# Side-chain swaps in a nanobody against a Selaginella pentacotripeptide-repeat region

The target is the pentacotripeptide-repeat region of a PRORP domain-containing protein from Selaginella moellendorffii.

Target sequence: MPSRDCSTWRALLEAYARGGYIGLAEASFQRMPERNVVCWGALIYGYAVSGDRARATRAFGALSLEGFWPTITTLGSVMSAFSSAGMAKECRDYFGAMVLDFGLMPRVEHYWLVIDALVRAGDRAKAEDLALSMPFQLDNVARAILLRSSKDEKSSPRLIDSARV

Starting nanobody, numbered sequentially along the chain: EVQLVESGGGLVQPGGSLRLSCAASGRTSSILRMGWFRQAPGKGRELVASIDDDTGSTYYPDSVEGRFTISRDNAKRMVYLQMNSLRAEDTAVYYCAADVLDSSGDDQQYWGQGTQVTVSS

Co-folded model of the target and the binder:
């Protein structure tokens, strides 16, 4: 690759991940001469989109060991991997860590991820409580999540792209 | 495009105090949060304090809670770290850091050059 610009590498990593070529993304990442938080975020995002929670979690841990400051984007990516799998406890643990361990203010997208995880886990009452208590007005995304059947949440759209906006 | 310059490091006895300063310049309007990291020889960098630019909310790990205080002067784009009750294990290079959202919506991080803090009798 002709450039050390991590934004160029991020675009390549994201393209590989969305195209289902996570192995090429990994190879590209490992050959980079310098890595920053954007590159780590792209790798974590790629694992999350591919449904590989274990590698997303491992990459997030490695980012911290390398001395980088996790961002709302990187935490959103890890949370989305757990949310789409209906693993509400893990999703909520990362939501709490966002505030308590990293000093970040959750955005509405992070609330969507927790609400969706709770619905997928069958805990509709907690999902509704969160939607009504969050410091944002109840929006159409939250309503759509609450209206879905918990039994068939595997076909529900992923929220990872919304969290990155 | 954000530049960070630390100052205030030095040699201090155990139990002493130091105040670090970090001046931010450049395109500072896009800063989301600022913070202080430290790196002791042979160890990784660790976050020791942060402050949210919008809310002013602060965070401290257990290792410095109650001893370190982060504060800011928004008009001057300055961030300070008051370090009290210093211990030998606080000896490290201290770095100021800023988390910035660029025009493309990507997170960017900027770091200062570091200032040495040495706690020794």
């Amino acid at each position: 690759m002709p450039s050390r610009d991590c934004s160029t590498w991020r675009a390549l990593l994201e393209a590989y991940a969305r195209g289902g070529y996570i192995g090429l993304a990994e190879a590209s990442f490992q050959r980079m001469p310098e890595r920053n938080v954007v590159c780590w975020g792209a790798l974590i995002y790629g694992y999350a989109v591919s449904g590989d929670r274990a590698r997303a979690t491992r990459a997030f841990g490695a980012l911290s060991l390398e001395g980088f400051w996790p961002t709302i984007t990187t935490l959103g990516s890890v949370m989305s991997a757990f949310s789409s799998a209906g693993m509400a406890k893990e999703c909520r643990d990362y939501f709490g860590a966002m505030v308590l361990d990293f000093g970040l203010m959750p955005r509405v997208e992070h609330y969507w991820l927790v609400i969706d995880a709770l619905v997928r886990a069958g805990d509709r009452a907690k999902a509704e409580d969160l939607a009504l208590s969050m410091p944002f007005q109840l929006d159409n995304v939250a309503r759509a999540i609450l209206l879905r059947s918990s039994k068939d949440e595997k076909s529900s759209p992923r929220l990872i792209d919304s969290a990155r906006v | 495009e954000v530049q960070l310059v630390e100052s205030g490091g030095g040699l201090v006895q155990p139990g002493g105090s130091l105040r670090l300063s970090c001046a931010a310049s450049g395109r500072t309007s896009s800063i989301l949060r600022m913070g202080w990291f430290r790196q002791a020889p042979g160890k990784g960098r660790e976050l020791v304090a942060s402050i949210d630019d919008d809310t002013g909310s602060t965070y401290y790990p257990d290792s410095v809670e109650g001893r370190f205080t982060i504060s800011r002067d928004n008009a001057k784009r300055m961030v300070y770290l008051q370090m009290n009750s210093l211990r030998a294990e606080d000896t490290a290079v201290y770095y100021c850091a800023a988390d910035v959202l660029d025009s493309s919506g990507d997170d960017q991080q900027y770091w200062g050059q570091g200032t040495q803090v040495t706690v020794s009798s």

All structures and outcomes below are model-based predictions, and none has been tested by experiment.

## p.Asp107Lys

With p.Asp107Lys in CDR3, the variant ranks worse than the starting nanobody. Asp107 hydrogen-bonds to the target's Thr71 and Thr73 and packs against Thr71. Lysine is longer, positively charged and unable to accept hydrogen bonds, so it may suit these threonines poorly, although the variant has no reliable pose in which to check this. Asp107 stays.

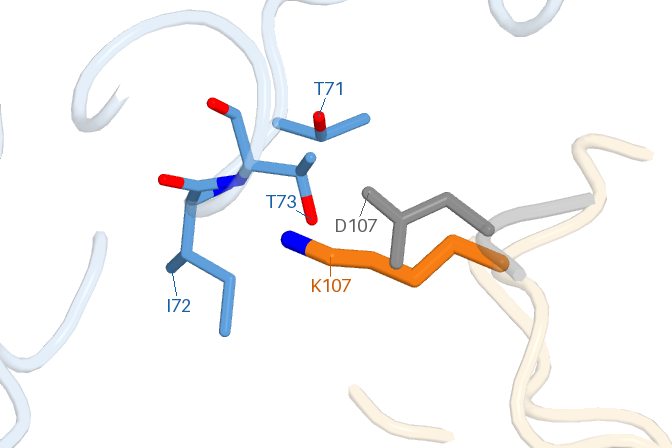
p.Asp107Lys, overlaid on the earlier pose near target Thr71, Ile72 and Thr73, with the old side chain gray, the new one orange and target residues blue. Only one of the repeated predictions is pictured each time, with dashes for its possible hydrogen bonds; the description keeps to bonds found in a majority of the models.

## p.Gln109Asn

The CDR3 swap p.Gln109Asn greatly improves the modelled interface. Like glutamine, asparagine packs against the target's Val37 and Trp69 and hydrogen-bonds to the Trp69 backbone. Meanwhile, the binder's framework Arg45 gains a hydrogen bond to the backbone of target Gly67. The shorter amide plausibly lets the nanobody settle closer to this loop. This variant becomes the working design.

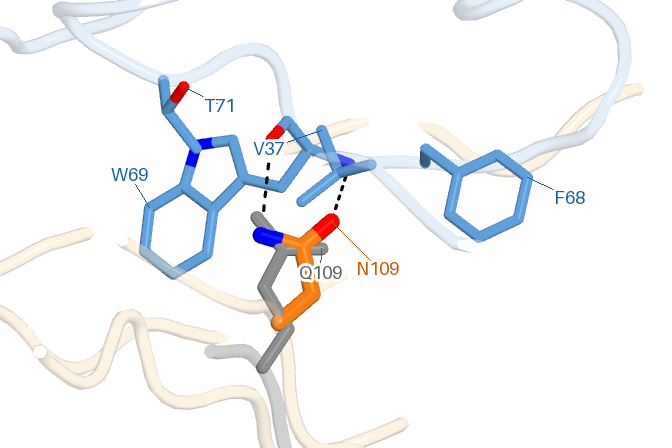
p.Gln109Asn beside target Val37, Phe68, Trp69 and Thr71.

## p.Arg33Tyr

Predicted binding is far weaker after p.Arg33Tyr in CDR1. Arg33 lies against the target's Trp69 and Leu104 and hydrogen-bonds to the backbone of Pro70 and Phe102. Arginine's branched tip can donate to several carbonyls at once, which a tyrosine hydroxyl cannot. That loss may explain why no dependable pose emerges, and the working design keeps Arg33.

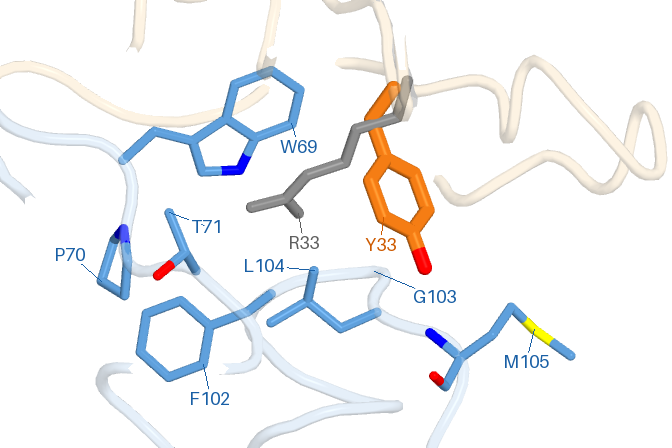
p.Arg33Tyr, overlaid on the earlier pose near target Trp69, Pro70, Phe102 and Leu104.

## p.Asp99Asn

The p.Asp99Asn variant, changed in CDR3, ranks far worse than the working design. Asp99 packs against target Trp69, whereas the asparagine variant cannot be placed with confidence. Because the side chains are nearly the same size, the likely cause is the lost charge or altered hydrogen bonding, which the packing contact alone does not reveal. The swap is dropped.

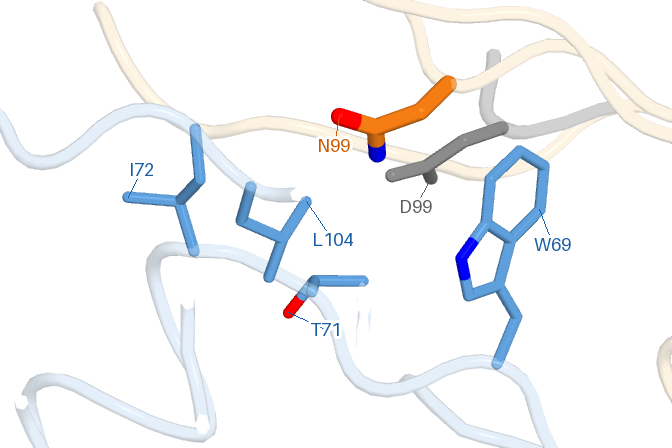
p.Asp99Asn with target Trp69, Thr71, Ile72 and Leu104.

## p.Gln108Phe

Introducing p.Gln108Phe into CDR3 is expected to reduce affinity sharply. Gln108 only grazes the target's Asn36, Val37 and Val38. Valines might seem good partners for phenylalanine, yet the model finds no convincing pose for this variant. A rigid ring may be too bulky here, and Gln108 is retained.

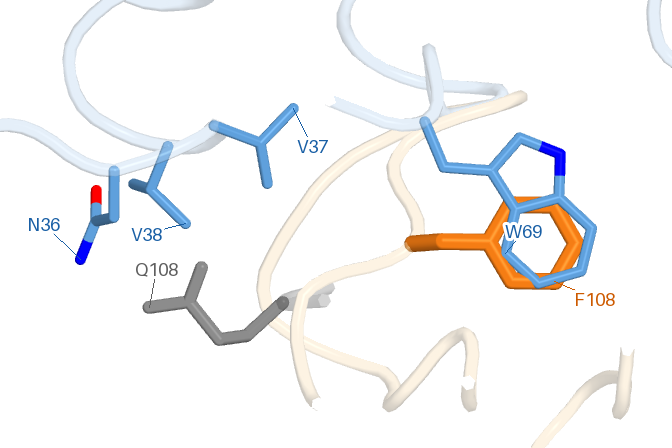
p.Gln108Phe, overlaid on the earlier pose near target Asn36, Val37, Val38 and Trp69.

## p.Asp107His

With p.Asp107His, the nanobody is expected to be a stronger binder. In the working design, Asp107 still packs against target Thr71 but no longer shows its initial hydrogen bonds. Histidine keeps that packing, so the contacts do not clearly explain the gain. Its compact, mostly neutral ring may cover the threonine better than either a carboxylate or a flexible lysine. His107 joins Asn109 in the working design.

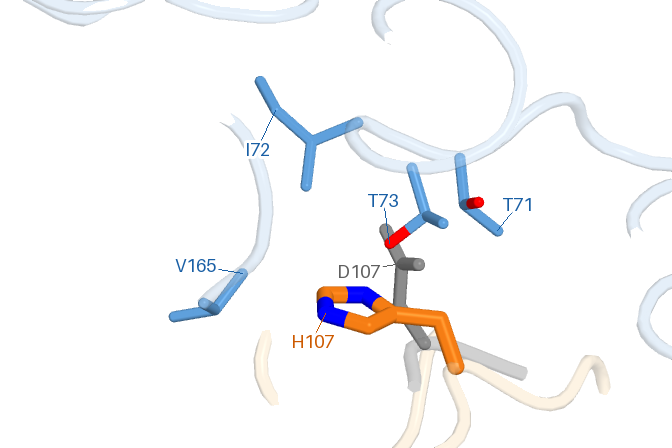
p.Asp107His beside target Thr71, Ile72, Thr73 and Val165.

## p.Arg33Tyr alongside His107

When p.Arg33Tyr is made in the updated working design, the modelled interface again deteriorates severely. Arginine's packing on target Trp69 and Leu104, and its hydrogen bonds to the Pro70 and Phe102 backbone, give way to an uncertain pose. His107 apparently cannot make up for them, so Arg33 remains.

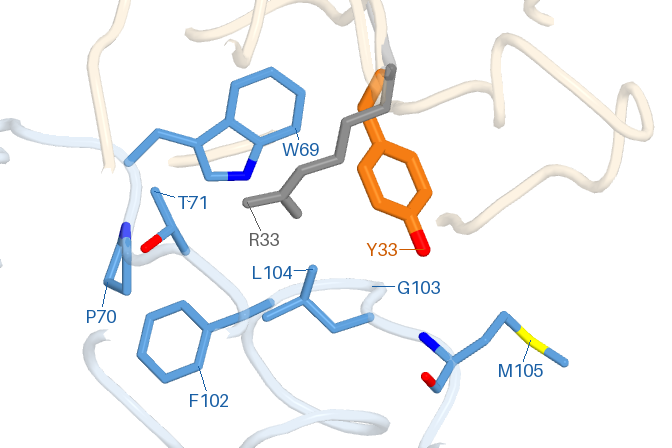
p.Arg33Tyr, overlaid on the earlier pose near the target segments Trp69 to Thr71 and Phe102 to Met105.

## p.Gly105Ala

Adding a methyl group to CDR3 through p.Gly105Ala gives a variant that ranks worse. Gly105 brushes the target's Arg164, while alanine brushes Thr73 instead. Neither contact is substantial enough to explain the result. Glycine may permit a loop conformation that alanine disfavors, and it stays in the working design.

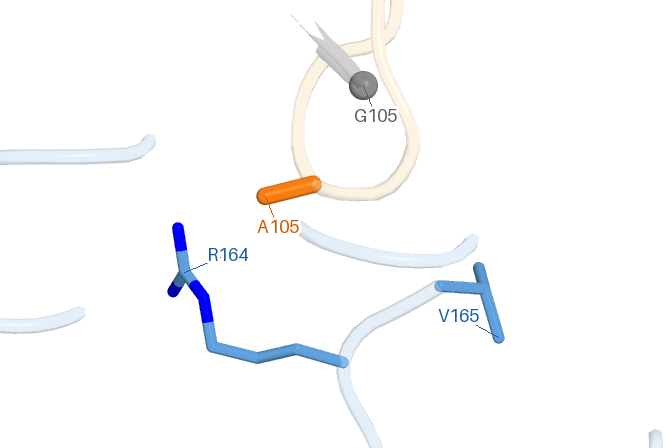
p.Gly105Ala near target Arg164 and Val165, with the previous binder overlaid on the new pose.

## p.Gly35Val

The CDR1 swap p.Gly35Val makes predicted binding much weaker. Gly35 makes only glancing contact with target Trp69, and the valine variant has no trustworthy pose. The absence of a side chain may be what matters: glycine leaves room for the indole ring, which a branched valine could crowd. The swap is discarded.

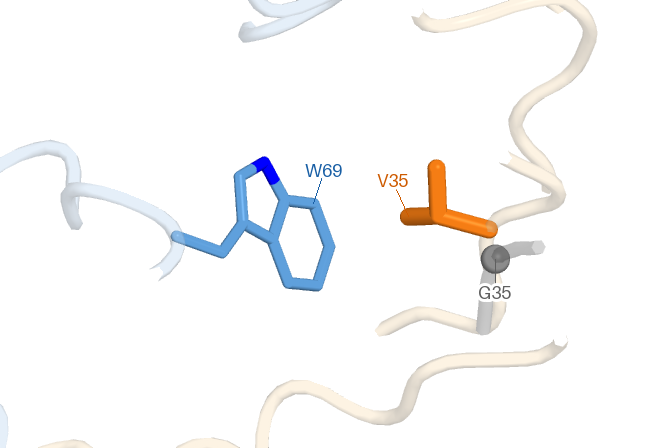
p.Gly35Val next to target Trp69.

## p.Gln108Asn

The modelled interface improves with p.Gln108Asn. By this stage Gln108 packs against the target's Asn36 and Val38, and asparagine keeps only the Val38 contact. Elsewhere, the binder's Asp52 gains packing on target Met105, and its Asp106 on target Arg10. The shorter amide seems to help by letting other residues seat better. The working design now carries His107, Asn108 and Asn109.

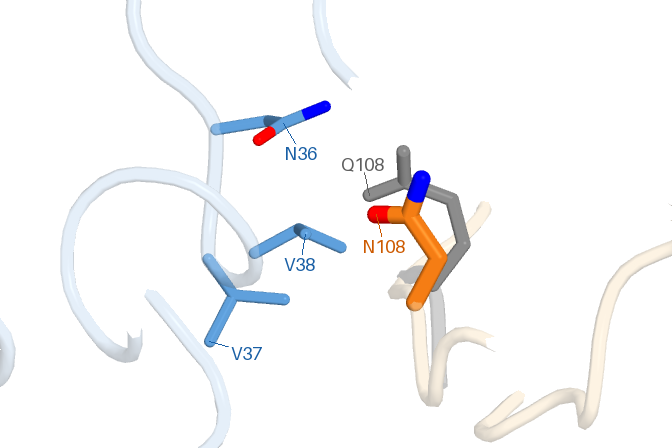
p.Gln108Asn beside target Asn36, Val37 and Val38.

## p.Asp99Asn alongside Asn108

In this background too, p.Asp99Asn is expected to reduce affinity greatly. Asparagine packs on target Trp69 just as aspartate does, but its surroundings change. The binder's Arg33 trades its hydrogen bonds to the backbone of target Pro70 and Phe102 for bonding to the Gly103 backbone, and framework Leu47 loses contact with Trp69. One reading, consistent with the earlier result, is that Asp99's negative charge helps orient Arg33. Asp99 is kept.

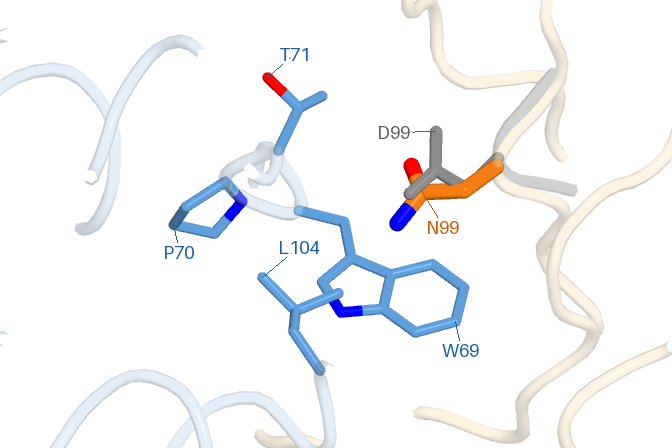
p.Asp99Asn with target Trp69, Pro70, Thr71 and Leu104.

## p.Asn109His

The p.Asn109His variant ranks far below the working design. Asn109 rests against target Val37 and Trp69 and hydrogen-bonds to the Trp69 backbone; with histidine, the pose is unresolved. Together with the earlier gain from shortening glutamine, this suggests a tight site that favors a small amide over a ring. Asn109 remains.

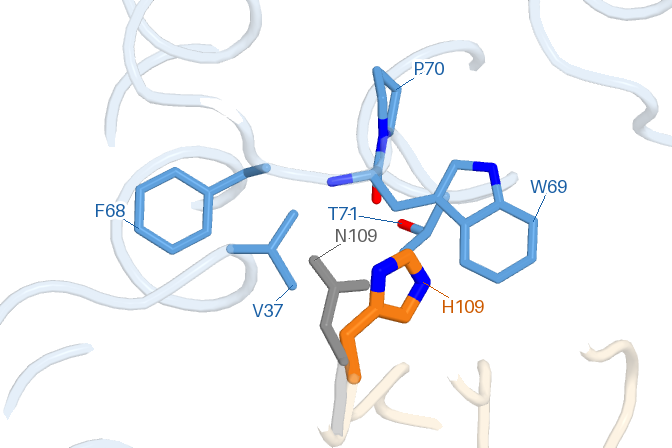
p.Asn109His, overlaid on the earlier pose near target Val37, Phe68, Trp69 and Thr71.

## p.Asn108Thr

With p.Asn108Thr, the nanobody is expected to be a much weaker binder. Asparagine packs on target Val38, whereas threonine merely skims Glu34 in a shifted pose. The binder's Arg33 loses its links to target Phe102 and Leu104, Arg45 loses its bond to target Gly67, and Asp106 approaches the like-charged target Asp5.

New contacts, from binder Gln39 to the target's Leu65 backbone and from binder Tyr59 to target Phe102, do not compensate. Threonine branches close to the backbone and may alter the loop's shape, so small size alone seems insufficient. The working design keeps Asn108.

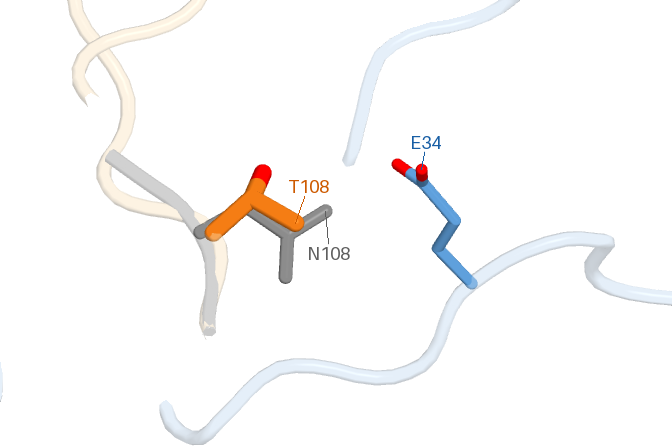
p.Asn108Thr near target Glu34, with the previous binder overlaid on the new pose.

## p.Asp52Trp

In CDR2, p.Asp52Trp causes the modelled interface to deteriorate markedly. Asp52 packs against target Met105, but tryptophan finds no consistent partner. The binder also loses packing of Arg33 on target Leu104, His107 on Ile72 and Asn108 on Val38, while its Tyr59 gains contact with Phe102. Such scattered losses suggest that the bulky ring disturbs how the whole nanobody sits. Asp52 stays.

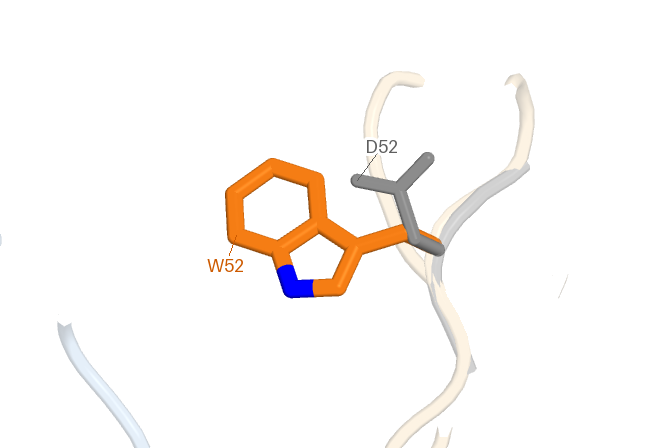
p.Asp52Trp, with the previous binder overlaid on the new pose and no target residue near enough to be drawn.

## p.Ser104Tyr

Predicted binding is essentially unchanged by p.Ser104Tyr in CDR3. Serine only just reaches target Ser7, whereas tyrosine packs against Ser3, Arg4 and Ser7. At the same time, binder Asp52 loses its contact with target Met105. The gain and loss may cancel, or packing near the target's N terminus may be worth little. The swap is not carried forward.

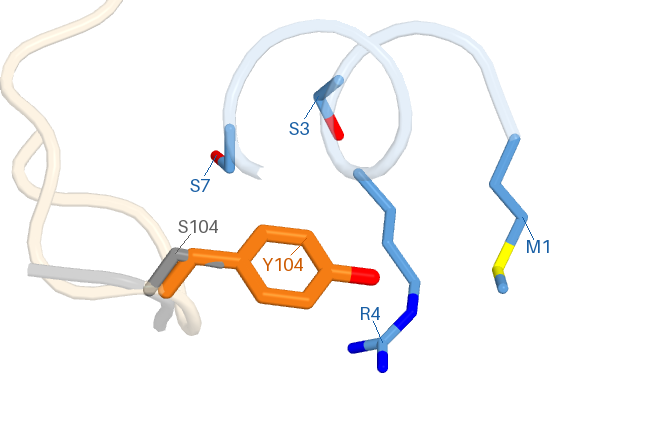
p.Ser104Tyr beside target Met1, Ser3, Arg4 and Ser7.

## p.Arg33Pro

The p.Arg33Pro variant ranks far worse. Proline has neither the reach to copy arginine's packing on target Trp69 and Leu104 nor any donor for the Pro70 and Phe102 backbone, and no credible pose is found. It may also distort the binder's backbone, but the similar result with tyrosine points to the loss of arginine itself. Arg33 is retained.

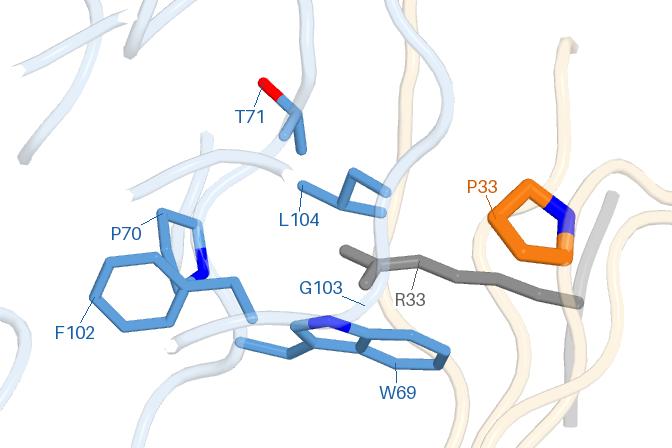
p.Arg33Pro with target Trp69, Pro70, Phe102 and Leu104.

## What the predictions favor for this target

The best design combines p.Asp107His, p.Gln108Asn and p.Gln109Asn. It ranks far better than the starting nanobody, although confidence in its modelled interface is only moderate.

Final sequence: EVQLVESGGGLVQPGGSLRLSCAASGRTSSILRMGWFRQAPGKGRELVASIDDDTGSTYYPDSVEGRFTISRDNAKRMVYLQMNSLRAEDTAVYYCAADVLDSSGDHNNYWGQGTQVTVSS

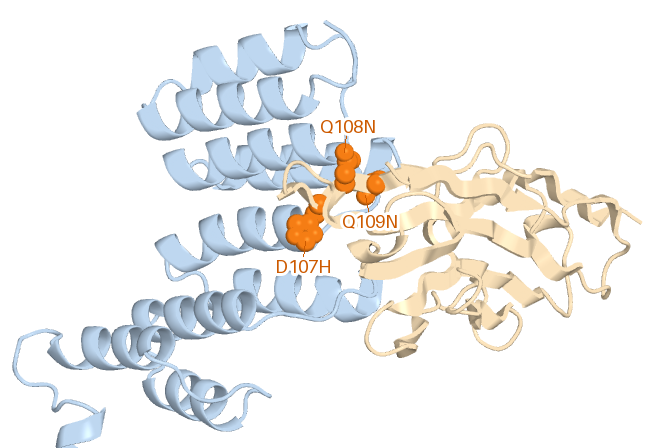
The whole final complex, with the target pale blue, the binder pale orange and the side chains that differ from the start as orange spheres.

The modelled interface centers on target Trp69, which is surrounded by the binder's Arg33, Phe37, Leu47, Ser50, Ala97, Asp99, Asn109 and Trp111. The predictions favor keeping this pocket, with glycine at binder position 35 and negatively charged aspartate at 99.

The target's loops also offer backbone groups for hydrogen bonding. Arginine at binder position 33 engages Pro70 and Phe102, and a short amide at 109 engages Trp69. Binder Arg45 bonds to Gly67, Tyr59 bonds to Leu100 and Asp101, and Asp106 forms a salt bridge with the side chain of target Arg10, though none of these last positions was varied.

Around this core, the predictions favor histidine at binder position 107 against target Thr71 and Ile72, asparagine at 108 against Val38, aspartate at 52 beside Met105, and glycine at 105. They argue against replacing Arg33, neutralizing Asp99, placing lysine at 107 or threonine at 108, and adding bulk at 35, 52, 108 or 109. Tyrosine is tolerated at 104, but its extra contact brings no predicted benefit.